User: I have a target, small ribosomal subunit protein bS6 from Alphaproteobacteria, and a nanobody to start from.

Target: MALYEHLLIARQDISAQAVDALATHLKTIVEGEGGKVEKQEYWGLRGLAYRIKKNRKGHYVLLNINAPAKAVIELERQLKINEDVLRFLTVKVEAFEVSSNKARRDDRADKPEAENTEELV

Nanobody: QVQLVESGGGLVQAGDSLRLSCAASGRTDSLLVLGWFRQAPGKERERVASIYPLWGSTDYADSVKGRFTISRDNAKRTLYLQMNTLKPEDTAVYYCAARDMYFRDYWGQGTQVTVSS

Co-folded model of the target and the binder:
Amino acid sequence: MALYEHLLIARQDISAQAVDALATHLKTIVEGEGGKVEKQEYWGLRGLAYRIKKNRKGHYVLLNINAPAKAVIELERQLKINEDVLRFLTVKVEAFEVSSNKARRDDRADKPEAENTEELV
Amino acid sequence: QVQLVESGGGLVQAGDSLRLSCAASGRTDSLLVLGWFRQAPGKERERVASIYPLWGSTDYADSVKGRFTISRDNAKRTLYLQMNTLKPEDTAVYYCAARDMYFRDYWGQGTQVTVSS
């Protein structure tokens, strides 16, 4: 059992319901391996550093996961073949980030880029 | 949490090559995307190249495609920018930048590249 912070980025043109269904599917994988999703947080549509599969934005979802490593291995395996998934990142942590629900301050589509530098300074 | 330090800048002639390095330290496993930016005097900072390290996928500004290559050495926690066929218009301060999974941005202090004709 370990703690993981998982960021999922889904393609721009799917519905909020489809994003929620995807997150629910991941929770089922985690629970099936004896783990738990401690928090699920939707961060909305946010920019990508560059266009990925013709998307300039993606749906960002955070999952805080307490699970065996095999749960994360299986979760990532399924995400790699999912057509709705653009990118993801899983980080093993000693404790969950307390202020993760504040990550919505990014209203810019293409950070870090020069055209949006005013908020970076 | 993350510190970025650029090196490898300098004065070169048009047509020369340079390789910039960016040493990353701290909690680098949380970095989602890395990149190089540049700012010429009196101009806005612009993106030069980006990489998503887990996928190895890269993207370049049109002005540098075919001449510049971004890469990363995971073991050394080092990001590189290989700059070939340099032109006077490539003269700028070059910045290493990163964004972590919580949309926090990290910037190096910059390294000057000057290309004389």

Where do they meet?

Reply: The site spans target strands carrying E5, L7, I9, W43, R46, Y60, L62 and R87 to V91, plus loop residues including A49, Y50, I52 and E97. The nanobody's CDR2 lies against target Y50 and R87, while CDR1 and CDR3 reach the strands. Numbering is sequential along each chain, without an antibody scheme. All structures and binding effects here are computed estimates that only experiments could confirm.

User: Each step edits the nanobody and is compared with the working design, the best so far. What does R99E/M101W do?

Reply: Predicted affinity is far lower. In CDR3, R99 sits near the like charge of target R108, and M101 lies against target E5, H6, L7, L89 and V91. The edited nanobody has no reliable pose. Tryptophan may be too bulky there, but the charge reversal could also be responsible.

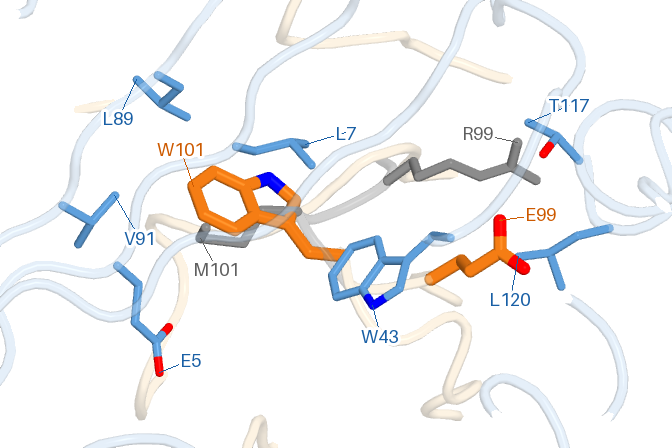
R99E/M101W near target E5, L7, L89 and V91, with old side chains gray, new ones orange and target residues blue. Here and below, any dashes link polar atoms that lie close in one sampled model; some don't hold up in repeat predictions, and the text doesn't count them.

User: What about S30W/L32F in CDR1?

Reply: The pair is predicted to be damaging. S30 only grazes the target, whereas W30 rests against target V91 and E97. F32 keeps leucine's contact with target I9 and adds L7, R87 and L89. The added contact brings no benefit, perhaps because the rings fit poorly.

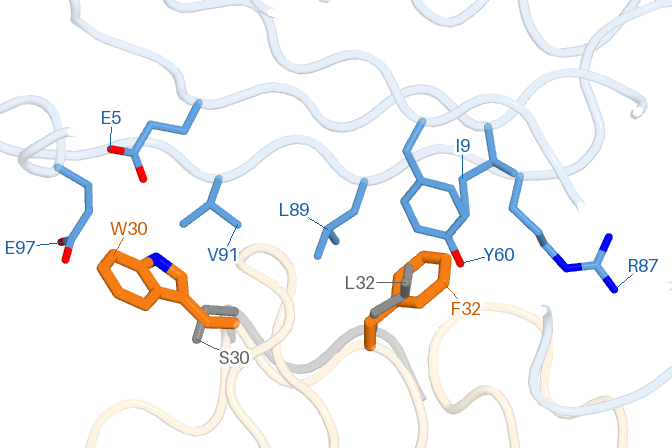
S30W/L32F beside target I9, R87, L89, V91 and E97.

User: And R27G?

Reply: It is predicted to be tolerated, with no gain, so it is not carried forward. This CDR1 arginine only brushes target E5, V91, V93 and E97, and glycine makes no lasting contact. The side chain seems to contribute little.

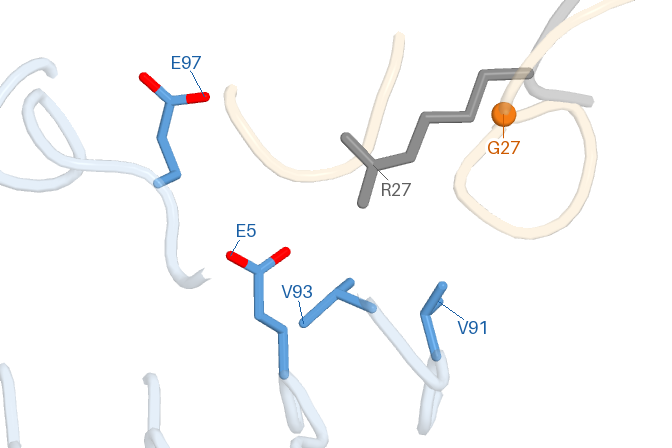
R27G with target E5, V91, V93 and E97.

User: How does D59V/F103W fare?

Reply: Predicted affinity falls steeply. In CDR2, valine gives up the contact D59 has with target Y50. In CDR3, F103 touches target R46, Y60 and D106, but tryptophan keeps only Y60. Binder Y52 also loses target I52 and R87. Both loops lose support, so either edit could be the cause.

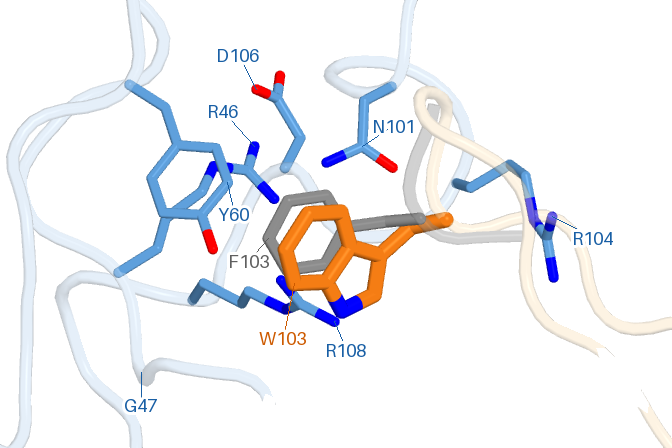
F103W near target R46, Y60 and D106.

User: What happens with L32D?

Reply: This is predicted to be severely damaging. Leucine rests against target I9, and with aspartate no dependable pose emerges. Placing a carboxylate against a hydrophobic surface probably costs it water without offering a polar partner.

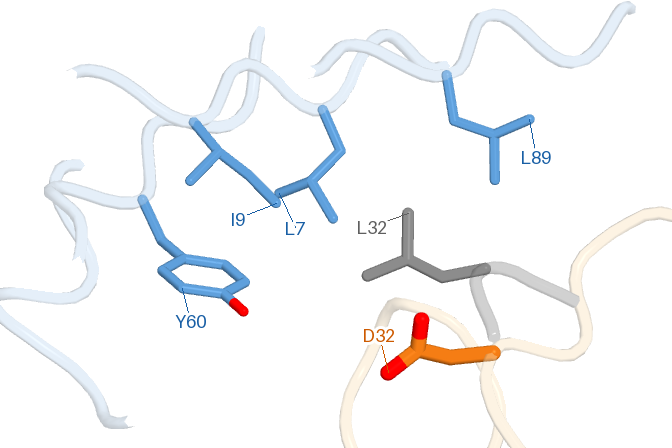
L32D facing target L7, I9, Y60 and L89.

User: What does D29N do?

Reply: Predicted affinity is higher, and this becomes the working design. In CDR1, D29 skims target L89, V91 and K92, while asparagine skims just L89 and V91. The pose shifts: binder F103 gains target W43, and binder S50 and Y52 lose target Y50. Removing a charge beside hydrophobic residues may help, though the contacts offer no clear explanation.

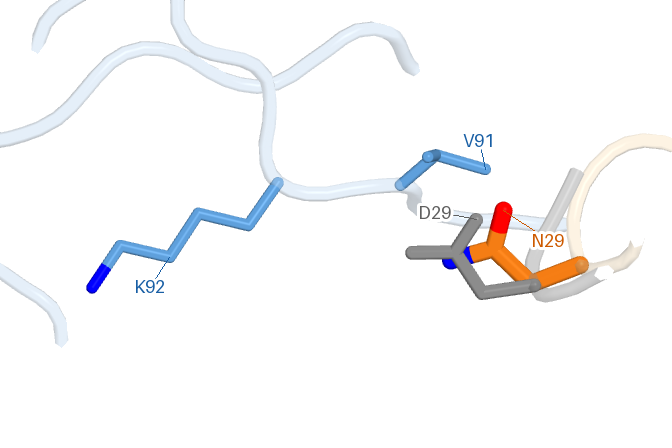
D29N near target V91 and K92.

User: How about S57D/F103L?

Reply: The pair is predicted to be advantageous and is carried forward. In the working design, S57 of CDR2 has no stable contact. Aspartate forms a salt bridge with target R87 and hydrogen bonds to target Y50, including through the backbone. L103 retains phenylalanine's contacts with target W43, R46 and Y60. The pose moves again, bringing binder L32 against target L89. The new polar links are a plausible cause, but neither edit is isolated.

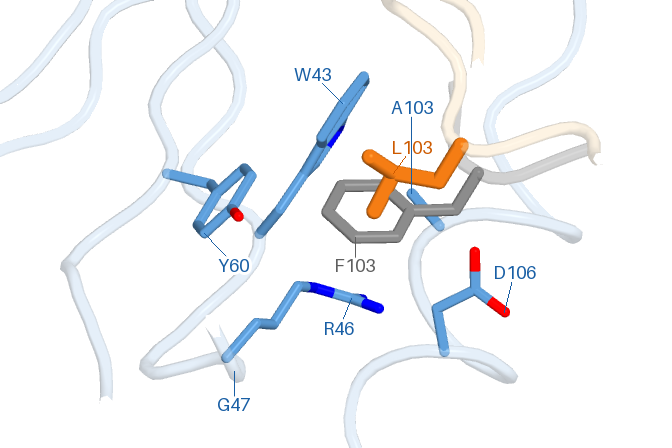
F103L among target W43, R46 and Y60.

User: And S50W in CDR2?

Reply: Predicted affinity is lower. Serine and tryptophan both lie against target Y50, so the large ring finds no new partner. Crowding is possible, but the contacts do not show why it loses.

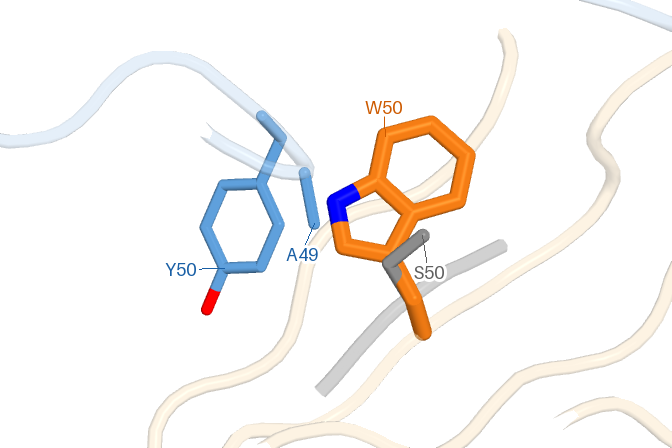
S50W beside target A49 and Y50.

User: What comes of S30G/L103N?

Reply: It is predicted to be damaging. Glycine, like serine, only grazes target L89 and V91. Asparagine surrenders leucine's snug contact with target W43, R46 and Y60, and merely brushes R46, R105 and D106. Binder D57 also loses a hydrogen bond to target Y50. A polar amide probably suits this aromatic patch poorly, although glycine could contribute by loosening CDR1.

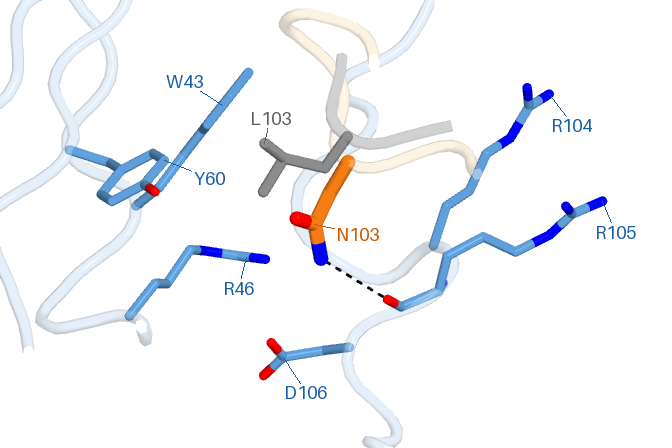
L103N with target W43, R46, Y60, R105 and D106.

User: What about S30I/D57I?

Reply: Predicted affinity is much lower. I30 makes firmer contact with target V91 than serine does, but I57 cannot sustain aspartate's hydrogen bonds to target Y50 or its salt bridge with R87. Binder R104 also loses its salt bridge with target E97. The missing polar links are the likeliest explanation.

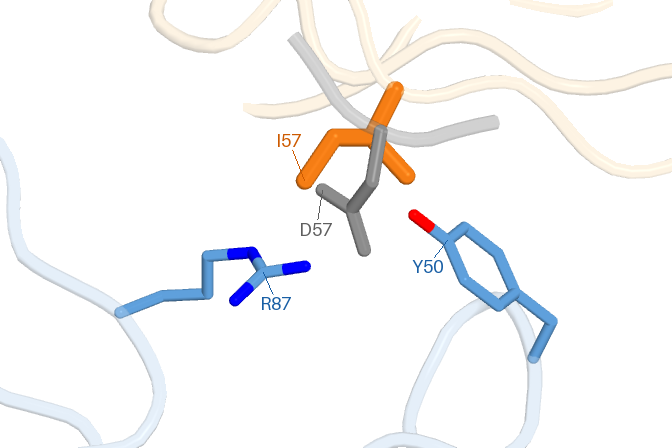
D57I next to target Y50 and R87.

User: How does D100G/M101L do?

Reply: Predicted affinity is about the same, so the working design stays. Neither aspartate nor glycine at CDR3 position 100 holds a target contact. L101 keeps methionine's contacts with target E5, L7 and V91 and trades H6 for L89, while binder D57 loses a hydrogen bond to target Y50. Leucine appears to be a workable hydrophobic substitute.

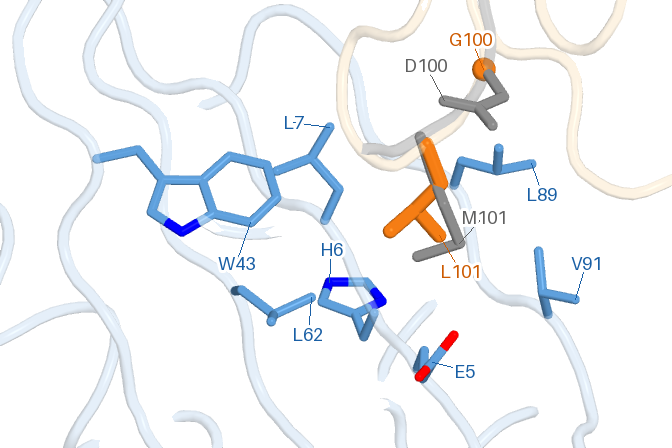
D100G/M101L near target E5, H6, L7, L89 and V91.

User: And N29Q/S30F?

Reply: These edits are predicted to be tolerated, and they are not kept. Glutamine skims target L89 and V91 just as asparagine does. F30 settles against target V91 and V93, going beyond serine's light touch, but binder Y102 loses target L62. The gains and losses may cancel.

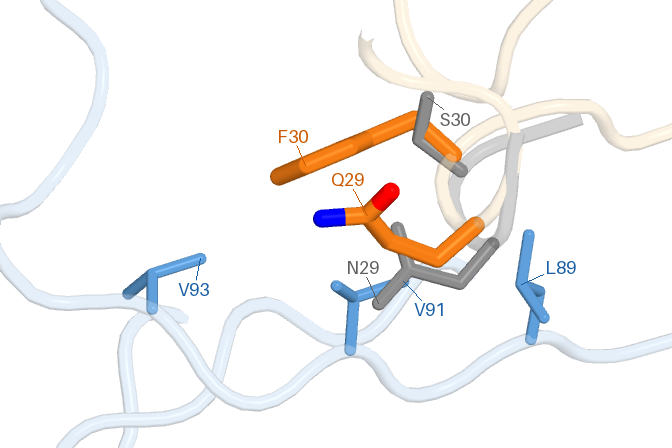
N29Q/S30F by target L89, V91 and V93.

User: What does G56D/M101L do?

Reply: Predicted affinity is higher, giving a new working design. L101 again exchanges target H6 for L89 while keeping E5, L7 and V91, and binder S30 gains firmer contact with V91. Position 56 in CDR2 has no lasting contact as glycine or aspartate. Unlike with D100G/M101L, the hydrogen bonds from binder D57 survive. The partner edit seems to matter, but neither G56D nor M101L can be credited alone.

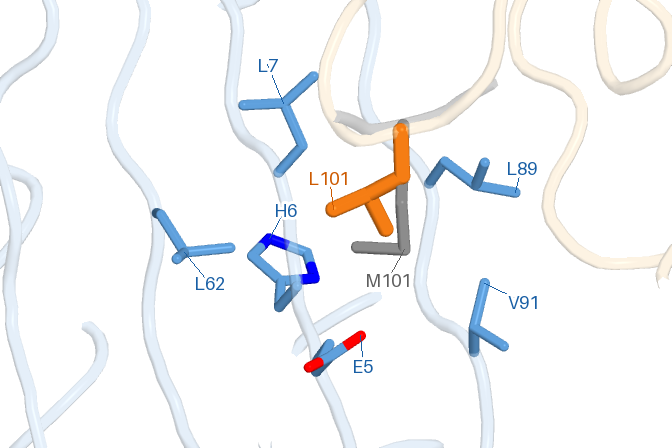
M101L against target E5, H6, L7, L89 and V91.

User: What about D105L in CDR3?

Reply: It is predicted to be tolerated, without improving on the working design. Aspartate has no stable partner, and leucine only brushes V121 at the target's C-terminus. Binder V33 trades target A49 for V121. Position 105 appears peripheral.

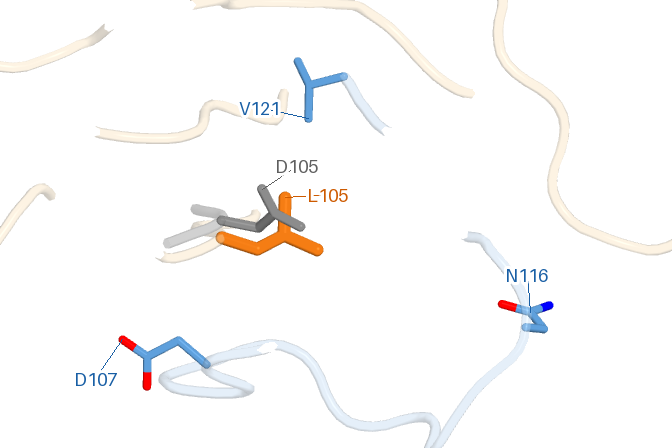
D105L with target D107, N116 and V121.

User: How does Y52S/L101F fare?

Reply: Predicted affinity drops sharply. In CDR2, Y52 hydrogen-bonds to the backbone of target A49 and nestles among A49, Y50, I52 and R87. Serine retains only a faint touch on Y50. F101 adds target H6 and L62 to leucine's contacts, but the pose shifts and binder D57 loses its backbone hydrogen bond to target Y50. Losing the tyrosine probably matters, though the larger ring at 101 may share the blame.

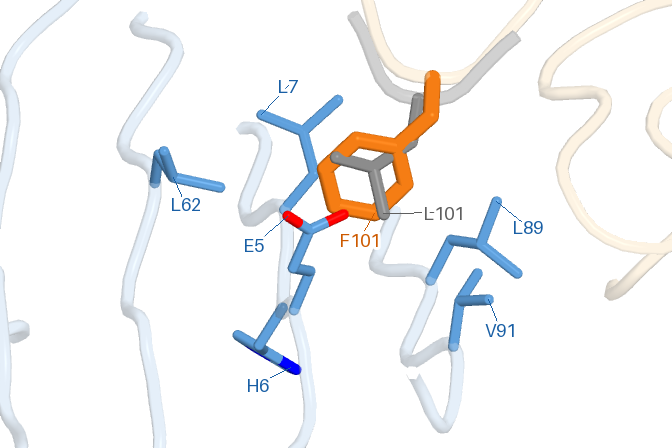
L101F among target E5, H6, L7, L62, L89 and V91.

User: And L32R?

Reply: The edit is predicted to be very damaging. Arginine abandons leucine's contact with target L89 for a salt bridge with target D110, and binder V33 loses target A49. Together with L32D, this suggests that the position needs hydrophobic contact and accepts neither charge well.

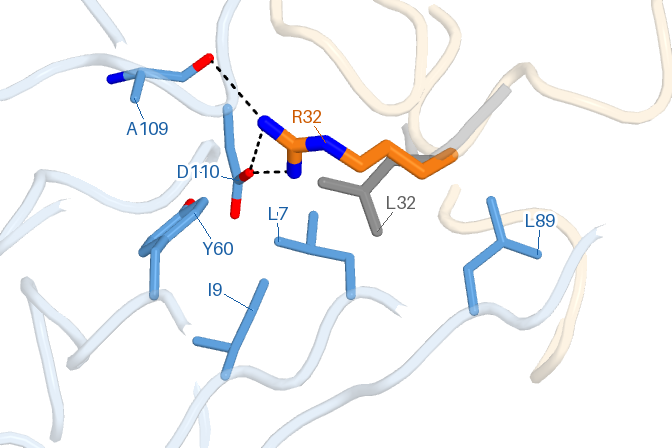
L32R with target L7, I9, L89 and D110.

User: What happens with D57S/L103F?

Reply: Predicted affinity is far lower with these starting residues restored. Serine only grazes target Y50, losing aspartate's hydrogen bonds and its salt bridge with target R87. F103 keeps target W43, R46 and Y60 but loses A103. The pose shifts, and binder L32, V33 and S50 lose contacts. As with S30I/D57I, the result points toward D57, without separating the paired edits.

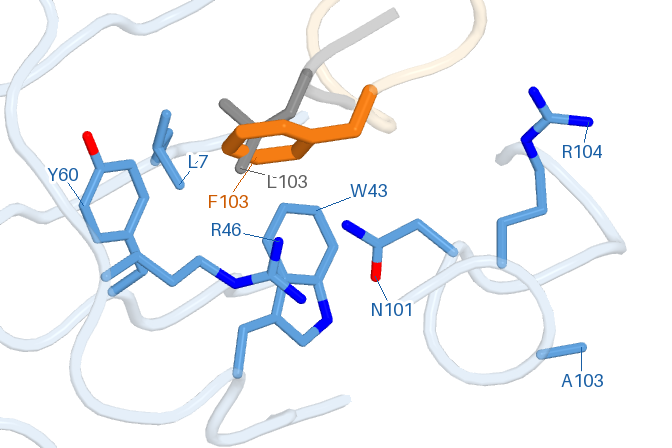
L103F beside target W43, R46, Y60 and A103.

User: What about L101W/L103D?

Reply: The pair is predicted to be highly damaging, and the working design stands. L101 normally sits against target E5, L7, L89 and V91, and L103 against target W43, R46, Y60 and A103. After the edits, no trustworthy pose remains. Excess bulk at 101 and charge on the aromatic patch are both plausible causes.

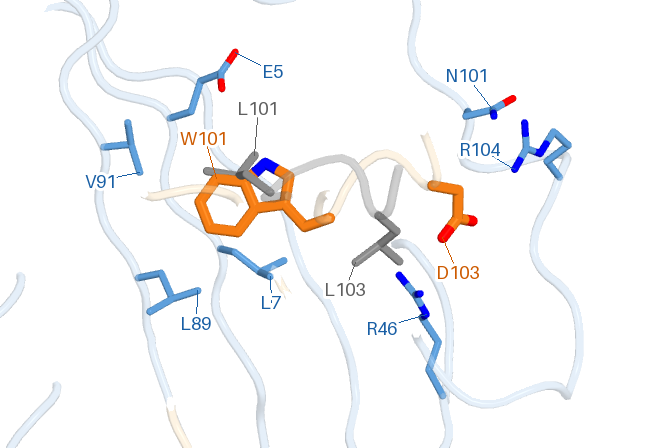
L101W/L103D near target E5, L7, R46, L89 and V91.

User: Which design comes out best overall?

Reply: The one carrying D29N/G56D/S57D/M101L/F103L. Its predicted affinity is far higher than that of the starting nanobody, and its interface is modelled with confidence.

Final sequence: QVQLVESGGGLVQAGDSLRLSCAASGRTNSLLVLGWFRQAPGKERERVASIYPLWDDTDYADSVKGRFTISRDNAKRTLYLQMNTLKPEDTAVYYCAARDLYLRDYWGQGTQVTVSS

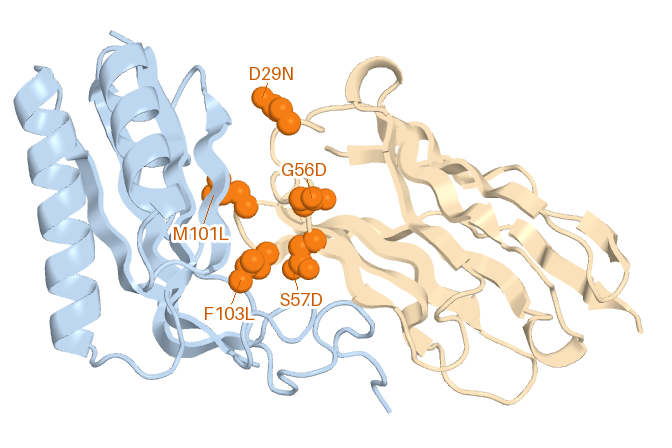
The whole final complex, with the target pale blue, the binder pale orange and side chains that differ from the start as orange spheres.

User: So what does this target want from a binder?

Reply: The predictions favor moderately sized hydrophobic side chains over the strands. That means leucine at binder position 32 against target L89, leucine or methionine at 101 against target L7 and V91, and leucine at 103 against target W43, R46 and Y60.

Around target Y50 and R87, they favor aspartate at binder 57 for hydrogen bonds and a salt bridge, tyrosine at 52, and a small residue at 50. The best design also has neutral asparagine at 29 and aspartate at 56, though neither makes firm contact. Binder W55 against target R87 and F88, Y102 hydrogen-bonded to target E5, and R104 paired with target E97 also support the modelled interface, but no step varies them.

The clearest things to avoid are a charge at binder 32 and tryptophan at 50. Paired edits also caution against large aromatics at 101, tryptophan or polar residues at 103, and losing Y52 or D57. Enlarging position 30 adds contact, but no design that does so has higher predicted affinity.